The starting design is a nanobody of 121 residues, modelled against a largely helical face of a bacteriocin immunity protein from Dialister. All structures and binding effects here are computed estimates that only experiment could confirm. Residues are numbered sequentially along each chain, not by an antibody scheme.

Target sequence: MDSGMYTEREMQCVKEGMGAVRSVLSGTDTEAKRRLLFYLDWYMDPYYKQDISGIKNDLKEILEKVAVSPEEEDIIDEALHLLEGYTDPPYPILAAYWGNLSEKHKPKALYLLQGAG

Starting nanobody: QVQLVETGGGLVQPGGSLRLSCTASGFPFSQARMNWVRQAPGKGLEWLSGIGSSGSLTFYADSVKGRFTISRDNAKNTLYLQMNSLQPDDTAVYFCARGRPGPLDLRGGYWGQGTQVTVSS

The predicted pose of the binder on its target:
């Protein structure tokens, strides 16, 4: 097997529920975060017709928390991108903790906070 | 209508380099994760690399890690694969694909016609 991108672990995590997703994305395993965020990019994409209406607000809150946390730049980039592409304003966590973001990420955060997302 | 068009393949000597391009149209490329896969003569599809919709998250199969680099330019609707240190075992038709992450799940996605890469002395 030459798959380095994901295992069934990410699918199982989402299946277990948003508590499990929060646990991974707030934890210390950076590669697990990357794989889960990449899986969510598929899972939240309406092209693939997953019904996320019941968990969308939880995912939005989780992604906002990732975006304002001390994460690697690519993780923060992906969290902001998922918020822009798949969620809608308001973003109260992003608004409250905006000061945590680097100068690189502040333009995207401002764009989201102005309701463009 | 969705189109994916791969270019950049050709004949190269062992140790050489090639850069593949994939131009996308007919869907919101900037919101789609993308993959490179290949099919060697007489073999099944092998997933090589995936990239998240922003371009920030990248993943590689062990067989190409360190030699291949996936990237994207969302302004140009283009996906890239830089291939270095090519060896005869890399000979295959290379495809870009929009699909689920993972080596065996391109069902329900789109992929191009492919571009031939031949590594031979």
């Amino acid at each position: 097997m030459d798959s380095g991108m994901y295992t069934e672990r990410e699918m199982q995590c989402v299946k277990e529920g948003m508590g499990a997703v929060r646990s991974v994305l707030s934890g210390t395993d950076t590669e697990a975060k990357r794989r889960l965020l990449f899986y969510l990019d598929w899972y939240m994409d309406p092209y693939y017709k997953q019904d996320i209406s019941g968990i969308k607000n939880d995912l939005k809150e989780i992604l906002e928390k990732v975006a304002v946390s001390p994460e690697e730049e690519d993780i923060i980039d992906e969290a902001l991108h998922l918020l822009e592409g798949y969620t809608d304003p308001p973003y109260p966590i992003l608004a409250a903790y905006w000061g945590n973001l680097s100068e690189k990420h502040k333009p995207k955060a401002l764009y989201l906070l102005q309701g463009a997302g | 209508q969705v189109q994916l068009v791969e270019t950049g393949g050709g004949l190269v000597q062992p140790g050489g380099s090639l850069r593949l391009s994939c131009t996308a149209s007919g869907f919101p490329f900037s919101q789609a994760r993308m993959n490179w896969v290949r099919q060697a003569p007489g073999k099944g599809l092998e997933w090589l690399s995936g990239i998240g919709s922003s371009g920030s998250l990248t993943f590689y199969a062990d067989s190409v890690k360190g030699r291949f680099t996936i990237s994207r330019d969302n302004a140009k609707n283009t996906l890239y694969l830089q291939m270095n240190s090519l060896q005869p075992d890399d000979t295959a038709v290379y495809f870009c694909a929009r699909g689920r992450p993972g080596p065996l799940d391109l069902r329900g996605g789109y992929w191009g016609q492919g571009t031939q890469v031949t590594v031979s002395s």

The nanobody's CDR2 lays Leu57 and Phe59 against the target helix bearing Arg34 and Phe38, while its serines 53, 54 and 56 hydrogen-bond to target Asp41, Glu78 and Asp77, respectively. In CDR1, Arg33 rests on target Phe38 and Trp42, and CDR3 reaches target Trp42, Asp45 and Tyr47. Each step is compared with the template, the best design so far, which is initially this one.

The first change is p.Leu57Asp, in CDR2, and predicted affinity decreases sharply. Leu57 sits among target Arg34, Leu37, Phe38, Asp74 and Glu78, whereas the aspartate variant has no reliable placement. A carboxylate here probably both gives up nonpolar packing and repels the target's nearby acids.

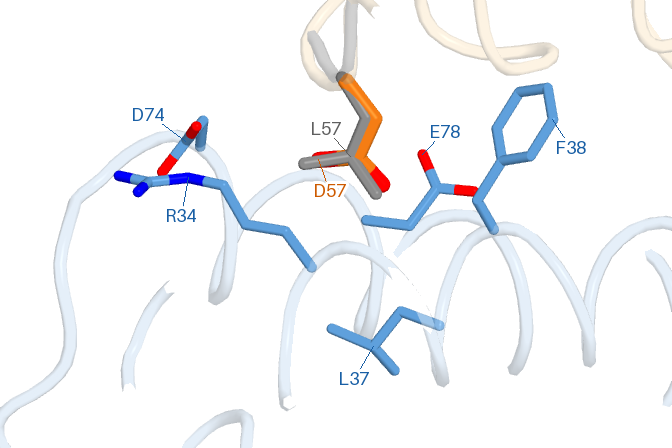
The p.Leu57Asp variant is overlaid on the template pose, with the old side chain gray, the new one orange, and target Arg34, Leu37, Phe38, Asp74 and Glu78 blue. Each close-up shows one of several predicted models, with close polar atoms joined by dashes; the text follows the consensus of the predictions, so the two can differ.

With p.Ile51Met, the nanobody comes out behind in the prediction. Ile51 of CDR2 only grazes target Phe38, and the variant cannot be placed with confidence. So marginal a contact does not explain the loss.

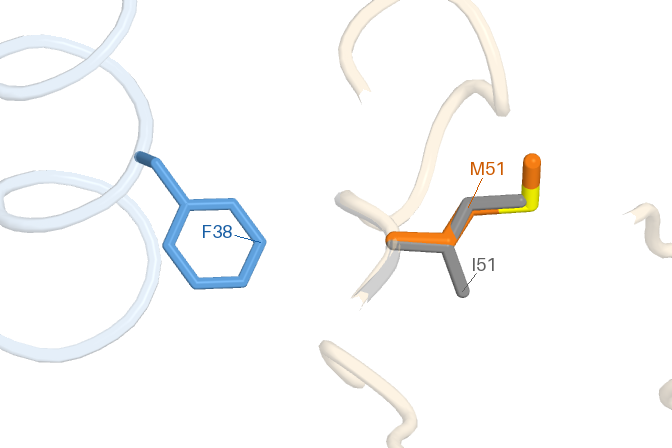
The p.Ile51Met variant is overlaid on the template pose beside target Phe38.

The change p.Gly52Leu is predicted to destabilize the complex severely. Gly52 lies at the edge of contact with target Phe38 and Asp41, and with leucine the binding arrangement becomes uncertain. A bulky, branched side chain may simply not fit between CDR2 and the target.

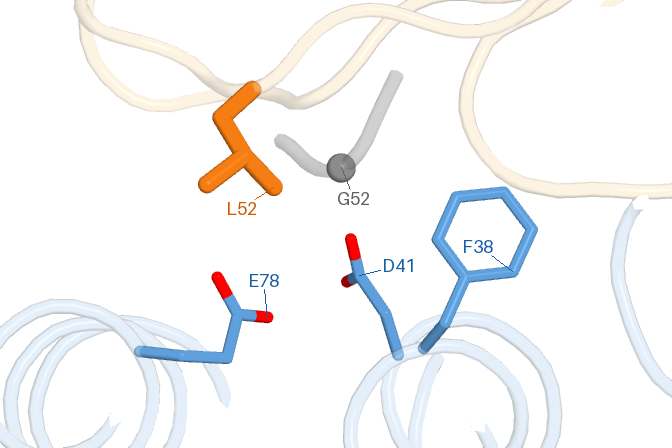
The change p.Gly52Leu is shown with target Phe38, Asp41 and Glu78.

The p.Phe59Arg variant is expected to be a weaker binder. The Phe59 ring lies against target Met5, Arg34, Arg35 and Phe38, and no dependable model emerges for its replacement. Arginine presumably sacrifices aromatic packing while bringing positive charge toward the target's own arginines.

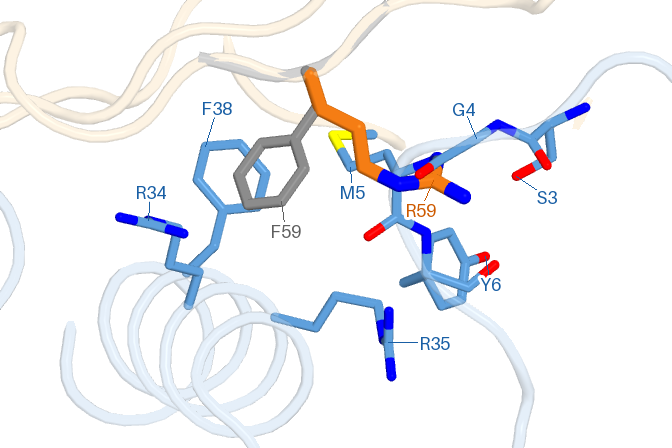
The p.Phe59Arg variant is superimposed on the template pose near target Met5, Arg34, Arg35 and Phe38.

With p.Gly52Ser, predicted affinity increases. Where glycine hardly reached the target, serine presses against target Phe38 and hydrogen-bonds to target Glu78, although nanobody Pro101 loses its contact with target Trp42. Taken with the leucine result, this suggests a space just large enough for a small hydrogen-bond donor. Ser52 becomes part of the template.

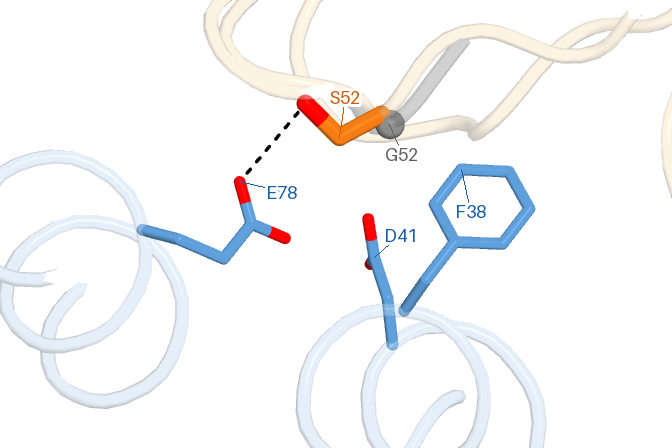
The change p.Gly52Ser is shown with target Phe38, Asp41 and Glu78.

The next step, p.Leu57Phe, comes out behind the new template in the prediction. Leucine's packing around target Leu37 and Phe38 gives way to an unresolved binding mode. Nonpolar character alone is apparently insufficient, perhaps because a broad, rigid ring fits the site less well.

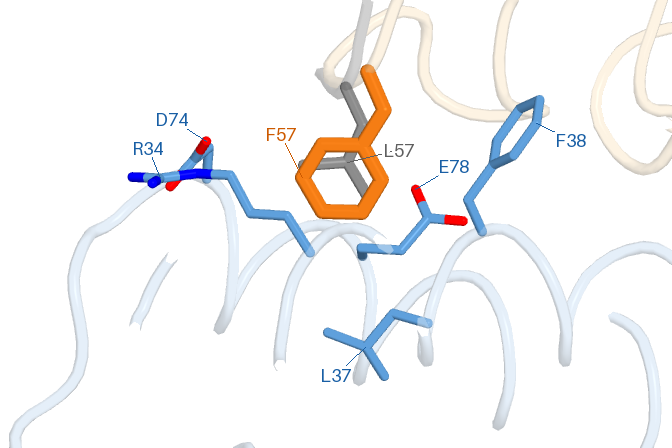
Target Arg34, Leu37, Phe38, Asp74 and Glu78 surround the site of p.Leu57Phe.

At the same position, p.Leu57Val is expected to give a much weaker binder. This variant also lacks a trustworthy placement. Valine is shorter and branches closer to the backbone, so it probably cannot reach as far toward target Leu37 and Phe38. The changes at position 57 together point to a need for leucine's shape as well as its hydrophobicity.

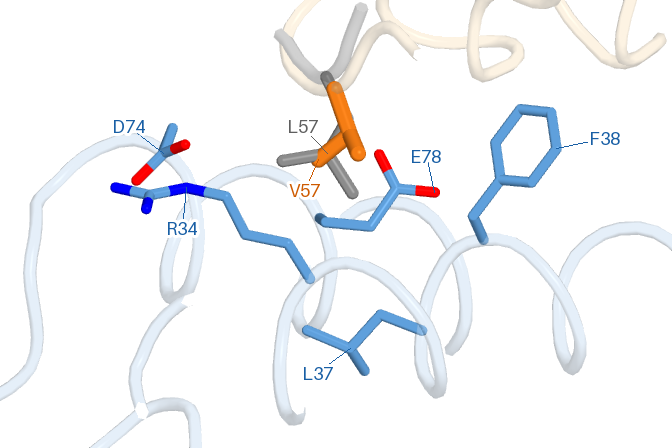
The change p.Leu57Val appears among target Arg34, Leu37, Phe38, Asp74 and Glu78.

After p.Ser54Leu, predicted affinity decreases steeply. Ser54 hydrogen-bonds to target Glu78 and rests against target His81, but the leucine variant settles into no clear position. Leucine has no hydroxyl to offer the carboxylate, and its bulk may crowd this polar patch.

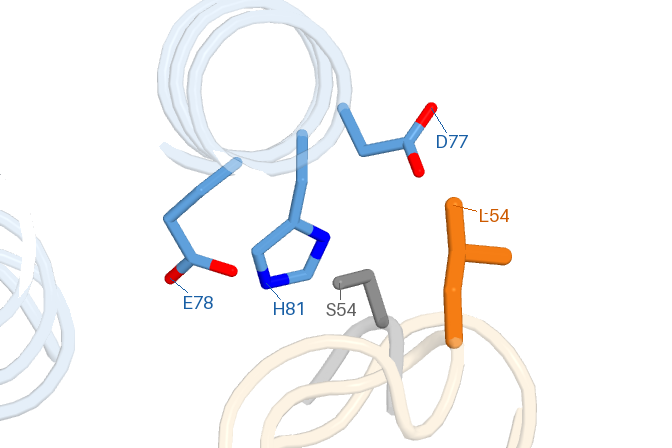
The change p.Ser54Leu is drawn with target Asp77, Glu78 and His81.

Another change here, p.Ser54His, is predicted to destabilize the complex. Histidine keeps the packing against target His81 and adds a hydrogen bond to it, but gives up the bond to target Glu78. Meanwhile, nanobody Ser56 switches its hydrogen bond from target Asp77 to Glu78. The rearranged network seems a poorer match than the original.

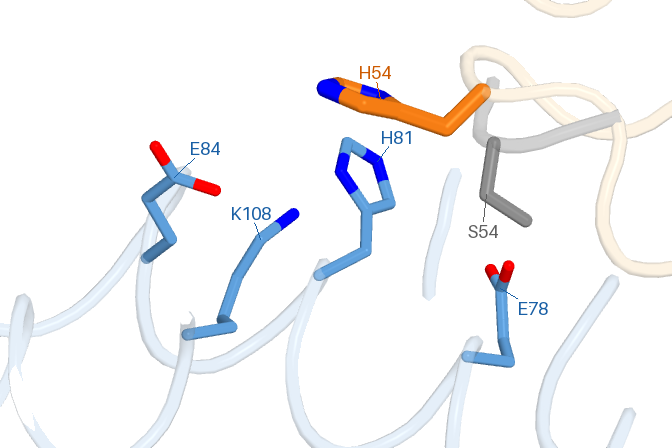
The change p.Ser54His is drawn with target Glu78, His81, Glu84 and Lys108.

The p.Phe59Trp variant comes out far behind in the prediction. In the template, Phe59 fits against target Arg34, Arg35 and Phe38, while the tryptophan complex is too uncertain to interpret. The larger indole may overfill the site, which would mean that ring size matters along with aromatic character.

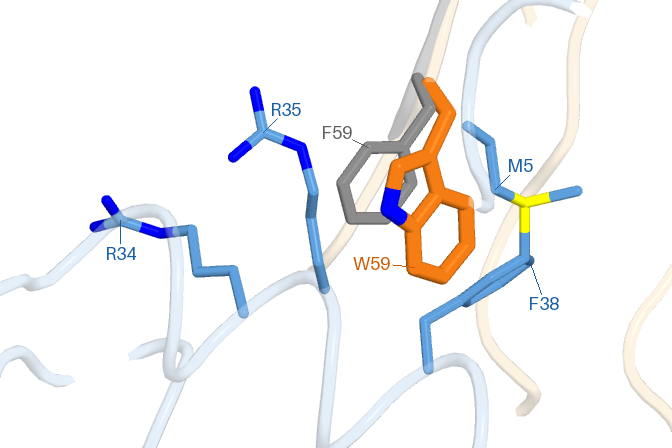
The p.Phe59Trp variant is overlaid on the template pose with target Met5, Arg34, Arg35 and Phe38.

With p.Ser56Thr, predicted affinity decreases greatly. Ser56 lies against target Asp74 and Asp77 and hydrogen-bonds to the latter. The variant yields no reliable geometry, but since threonine retains a hydroxyl, its extra methyl group is the likely difficulty. Branching so near the backbone could crowd the target or distort the CDR2 turn.

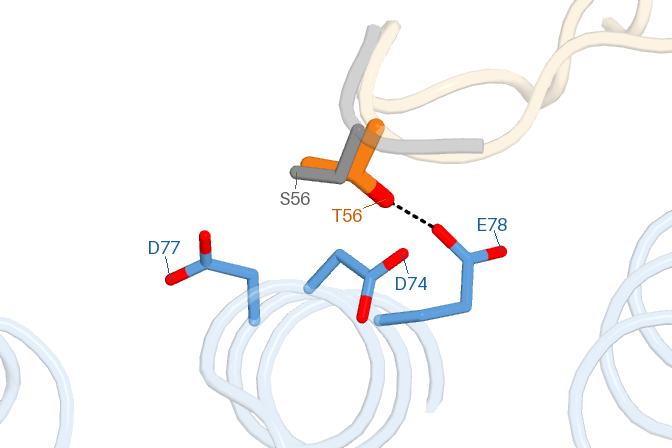
Target Asp74, Asp77 and Glu78 are shown around p.Ser56Thr.

In CDR3, p.Tyr110Met is predicted to stabilize the complex. The template's Tyr110 both contacts target Tyr47 and hydrogen-bonds to it, and methionine keeps only the packing. The contacts do not account for the gain, though they suggest that this hydrogen bond is dispensable. Met110 joins Ser52 in the template.

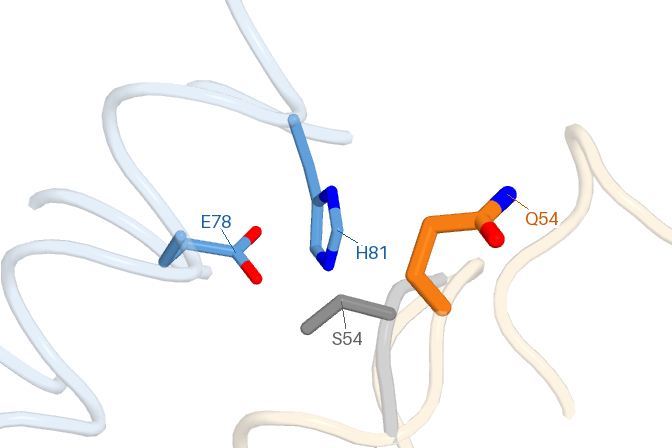
The change p.Tyr110Met is shown beside target Tyr47.

Back in CDR2, p.Ser56Arg is expected to make a weaker binder. Arginine still lies against target Asp74 and Asp77, and it replaces serine's hydrogen bond with a salt bridge to Asp77. However, it also approaches target Lys104. Repulsion from that lysine, and the cost of ordering a long side chain, may outweigh the new charge pair.

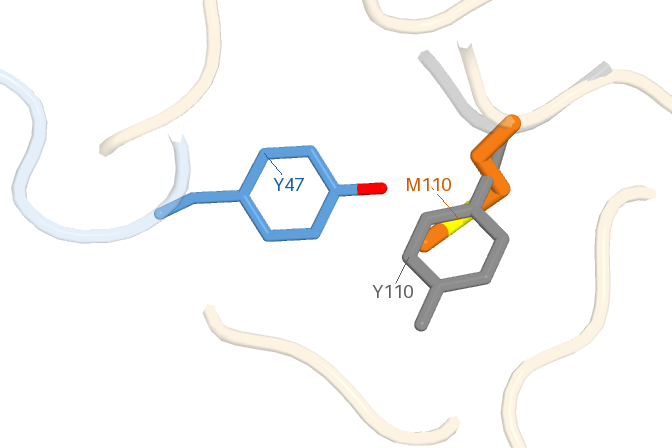
The change p.Ser56Arg appears with target Glu73, Asp74, Asp77 and Lys104.

For p.Ser56Gly, predicted affinity decreases by a wide margin. Glycine loses both the hydrogen bond and the packing at target Asp77, and merely brushes target Asp74. Alongside threonine and arginine, it suggests that position 56 needs a donor that is both short and unbranched.

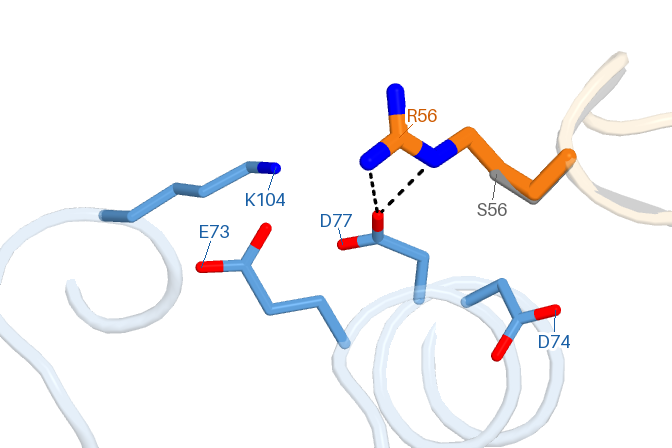
The change p.Ser56Gly appears with target Asp74 and Asp77.

In CDR1, p.Arg33Ile comes out far ahead in the prediction. Arginine in the template lies against target Phe38, Asp41 and Trp42 and hydrogen-bonds to the Phe38 backbone. Isoleucine meets the same residues without that bond. A compact hydrocarbon plausibly suits this largely aromatic patch because it avoids the cost of stripping water from a charged group.

Neighboring contacts shift too. Nanobody Pro101 gains contact with target Phe38 as nanobody Ser52 loses it. The nanobody's Trp47 and Phe59 both leave target Met5, with Phe59 picking up target Tyr6. Ile33 is carried forward.

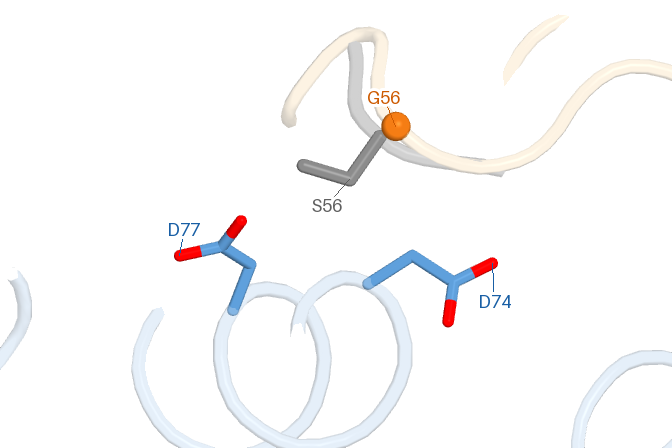
Target Phe38, Tyr39, Asp41 and Trp42 are drawn around p.Arg33Ile.

With p.Arg100Tyr, in CDR3, predicted affinity is essentially unchanged. Arginine touches target Thr7 and Trp42, whereas tyrosine nestles among target Tyr6, Phe38, Tyr39 and Trp42. Nanobody Gln31, Leu45 and Trp47 gain packing against target Tyr86, Met1 and Met5, respectively, while nanobody Phe59 parts from target Tyr6. Broader contact brings no clear computed benefit, so the template keeps Arg100.

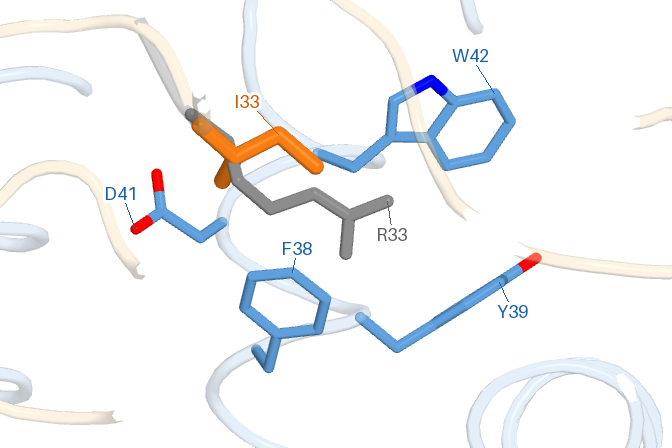
The change p.Arg100Tyr is shown with target residues including Tyr6, Thr7, Phe38, Tyr39 and Trp42.

The p.Met110Phe variant comes out about level in the prediction. In this template Met110 only skims target Tyr47, and phenylalanine does the same. The position seems too peripheral to distinguish these nonpolar side chains, and Met110 stays.

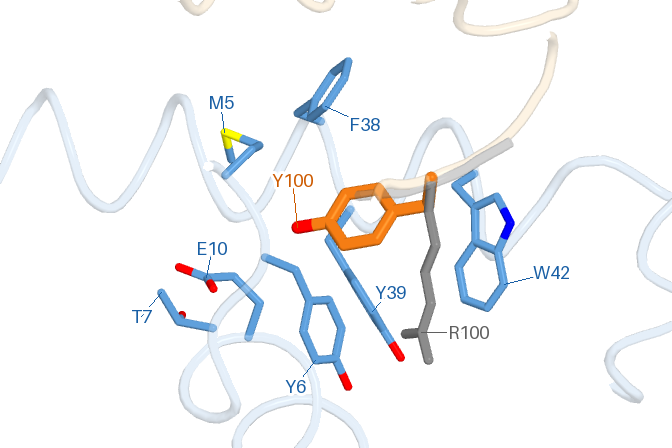
The change p.Met110Phe is shown beside target Tyr47.

The change p.Arg98Tyr is predicted to destabilize the complex. Arg98 of CDR3 forms a salt bridge with target Asp45 and leans on target Tyr47. Tyrosine contacts target Tyr47 and Tyr48 but cannot supply the charge. Nanobody Leu57 and Phe59 also lose touch with target Leu37 and Tyr6, respectively. The missing salt bridge is a likely contributor, and Arg98 is retained.

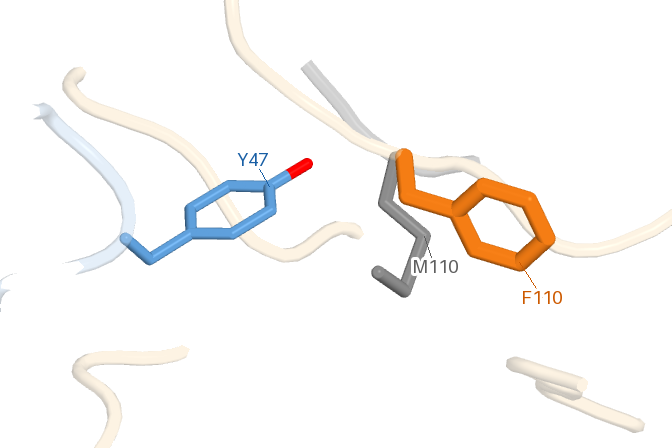
Target Asp45, Tyr47 and Tyr48 are drawn around p.Arg98Tyr.



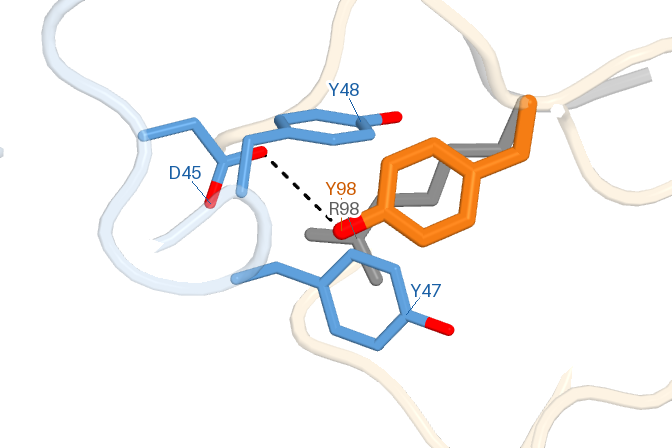
A close-up shows the old and new side chains of p.Arg98Tyr with target Asp45, Tyr47 and Tyr48.

The best design of the series combines p.Arg33Ile, p.Gly52Ser and p.Tyr110Met. It is expected to be a much stronger binder than the starting nanobody, and its interface is modelled with confidence.

Final nanobody: QVQLVETGGGLVQPGGSLRLSCTASGFPFSQAIMNWVRQAPGKGLEWLSGISSSGSLTFYADSVKGRFTISRDNAKNTLYLQMNSLQPDDTAVYFCARGRPGPLDLRGGMWGQGTQVTVSS

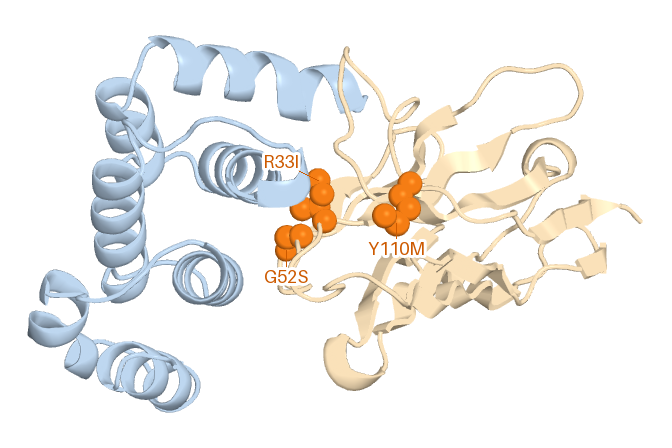
The final complex has the target in pale blue and the nanobody in pale orange, with nanobody Ile33, Ser52 and Met110 as orange spheres.

Against this target, the predictions favor a closely fitted CDR2. Leu57 and Phe59 supply nonpolar packing around target Arg34, Leu37 and Phe38, while serines at 52, 53, 54 and 56 offer small hydrogen-bond donors to target Asp41, Asp77 and Glu78. Beyond CDR2, they favor isoleucine at 33 against target Phe38 and Trp42, and arginine at 98 opposite target Asp45. Nanobody position 100 accepts arginine or tyrosine, and 110 accepts methionine or phenylalanine. The predictions argue against charged or differently sized residues at 57 and 59, methionine at 51, bulk at 52 and 54, and any branching, lengthening or removal of the side chain at 56.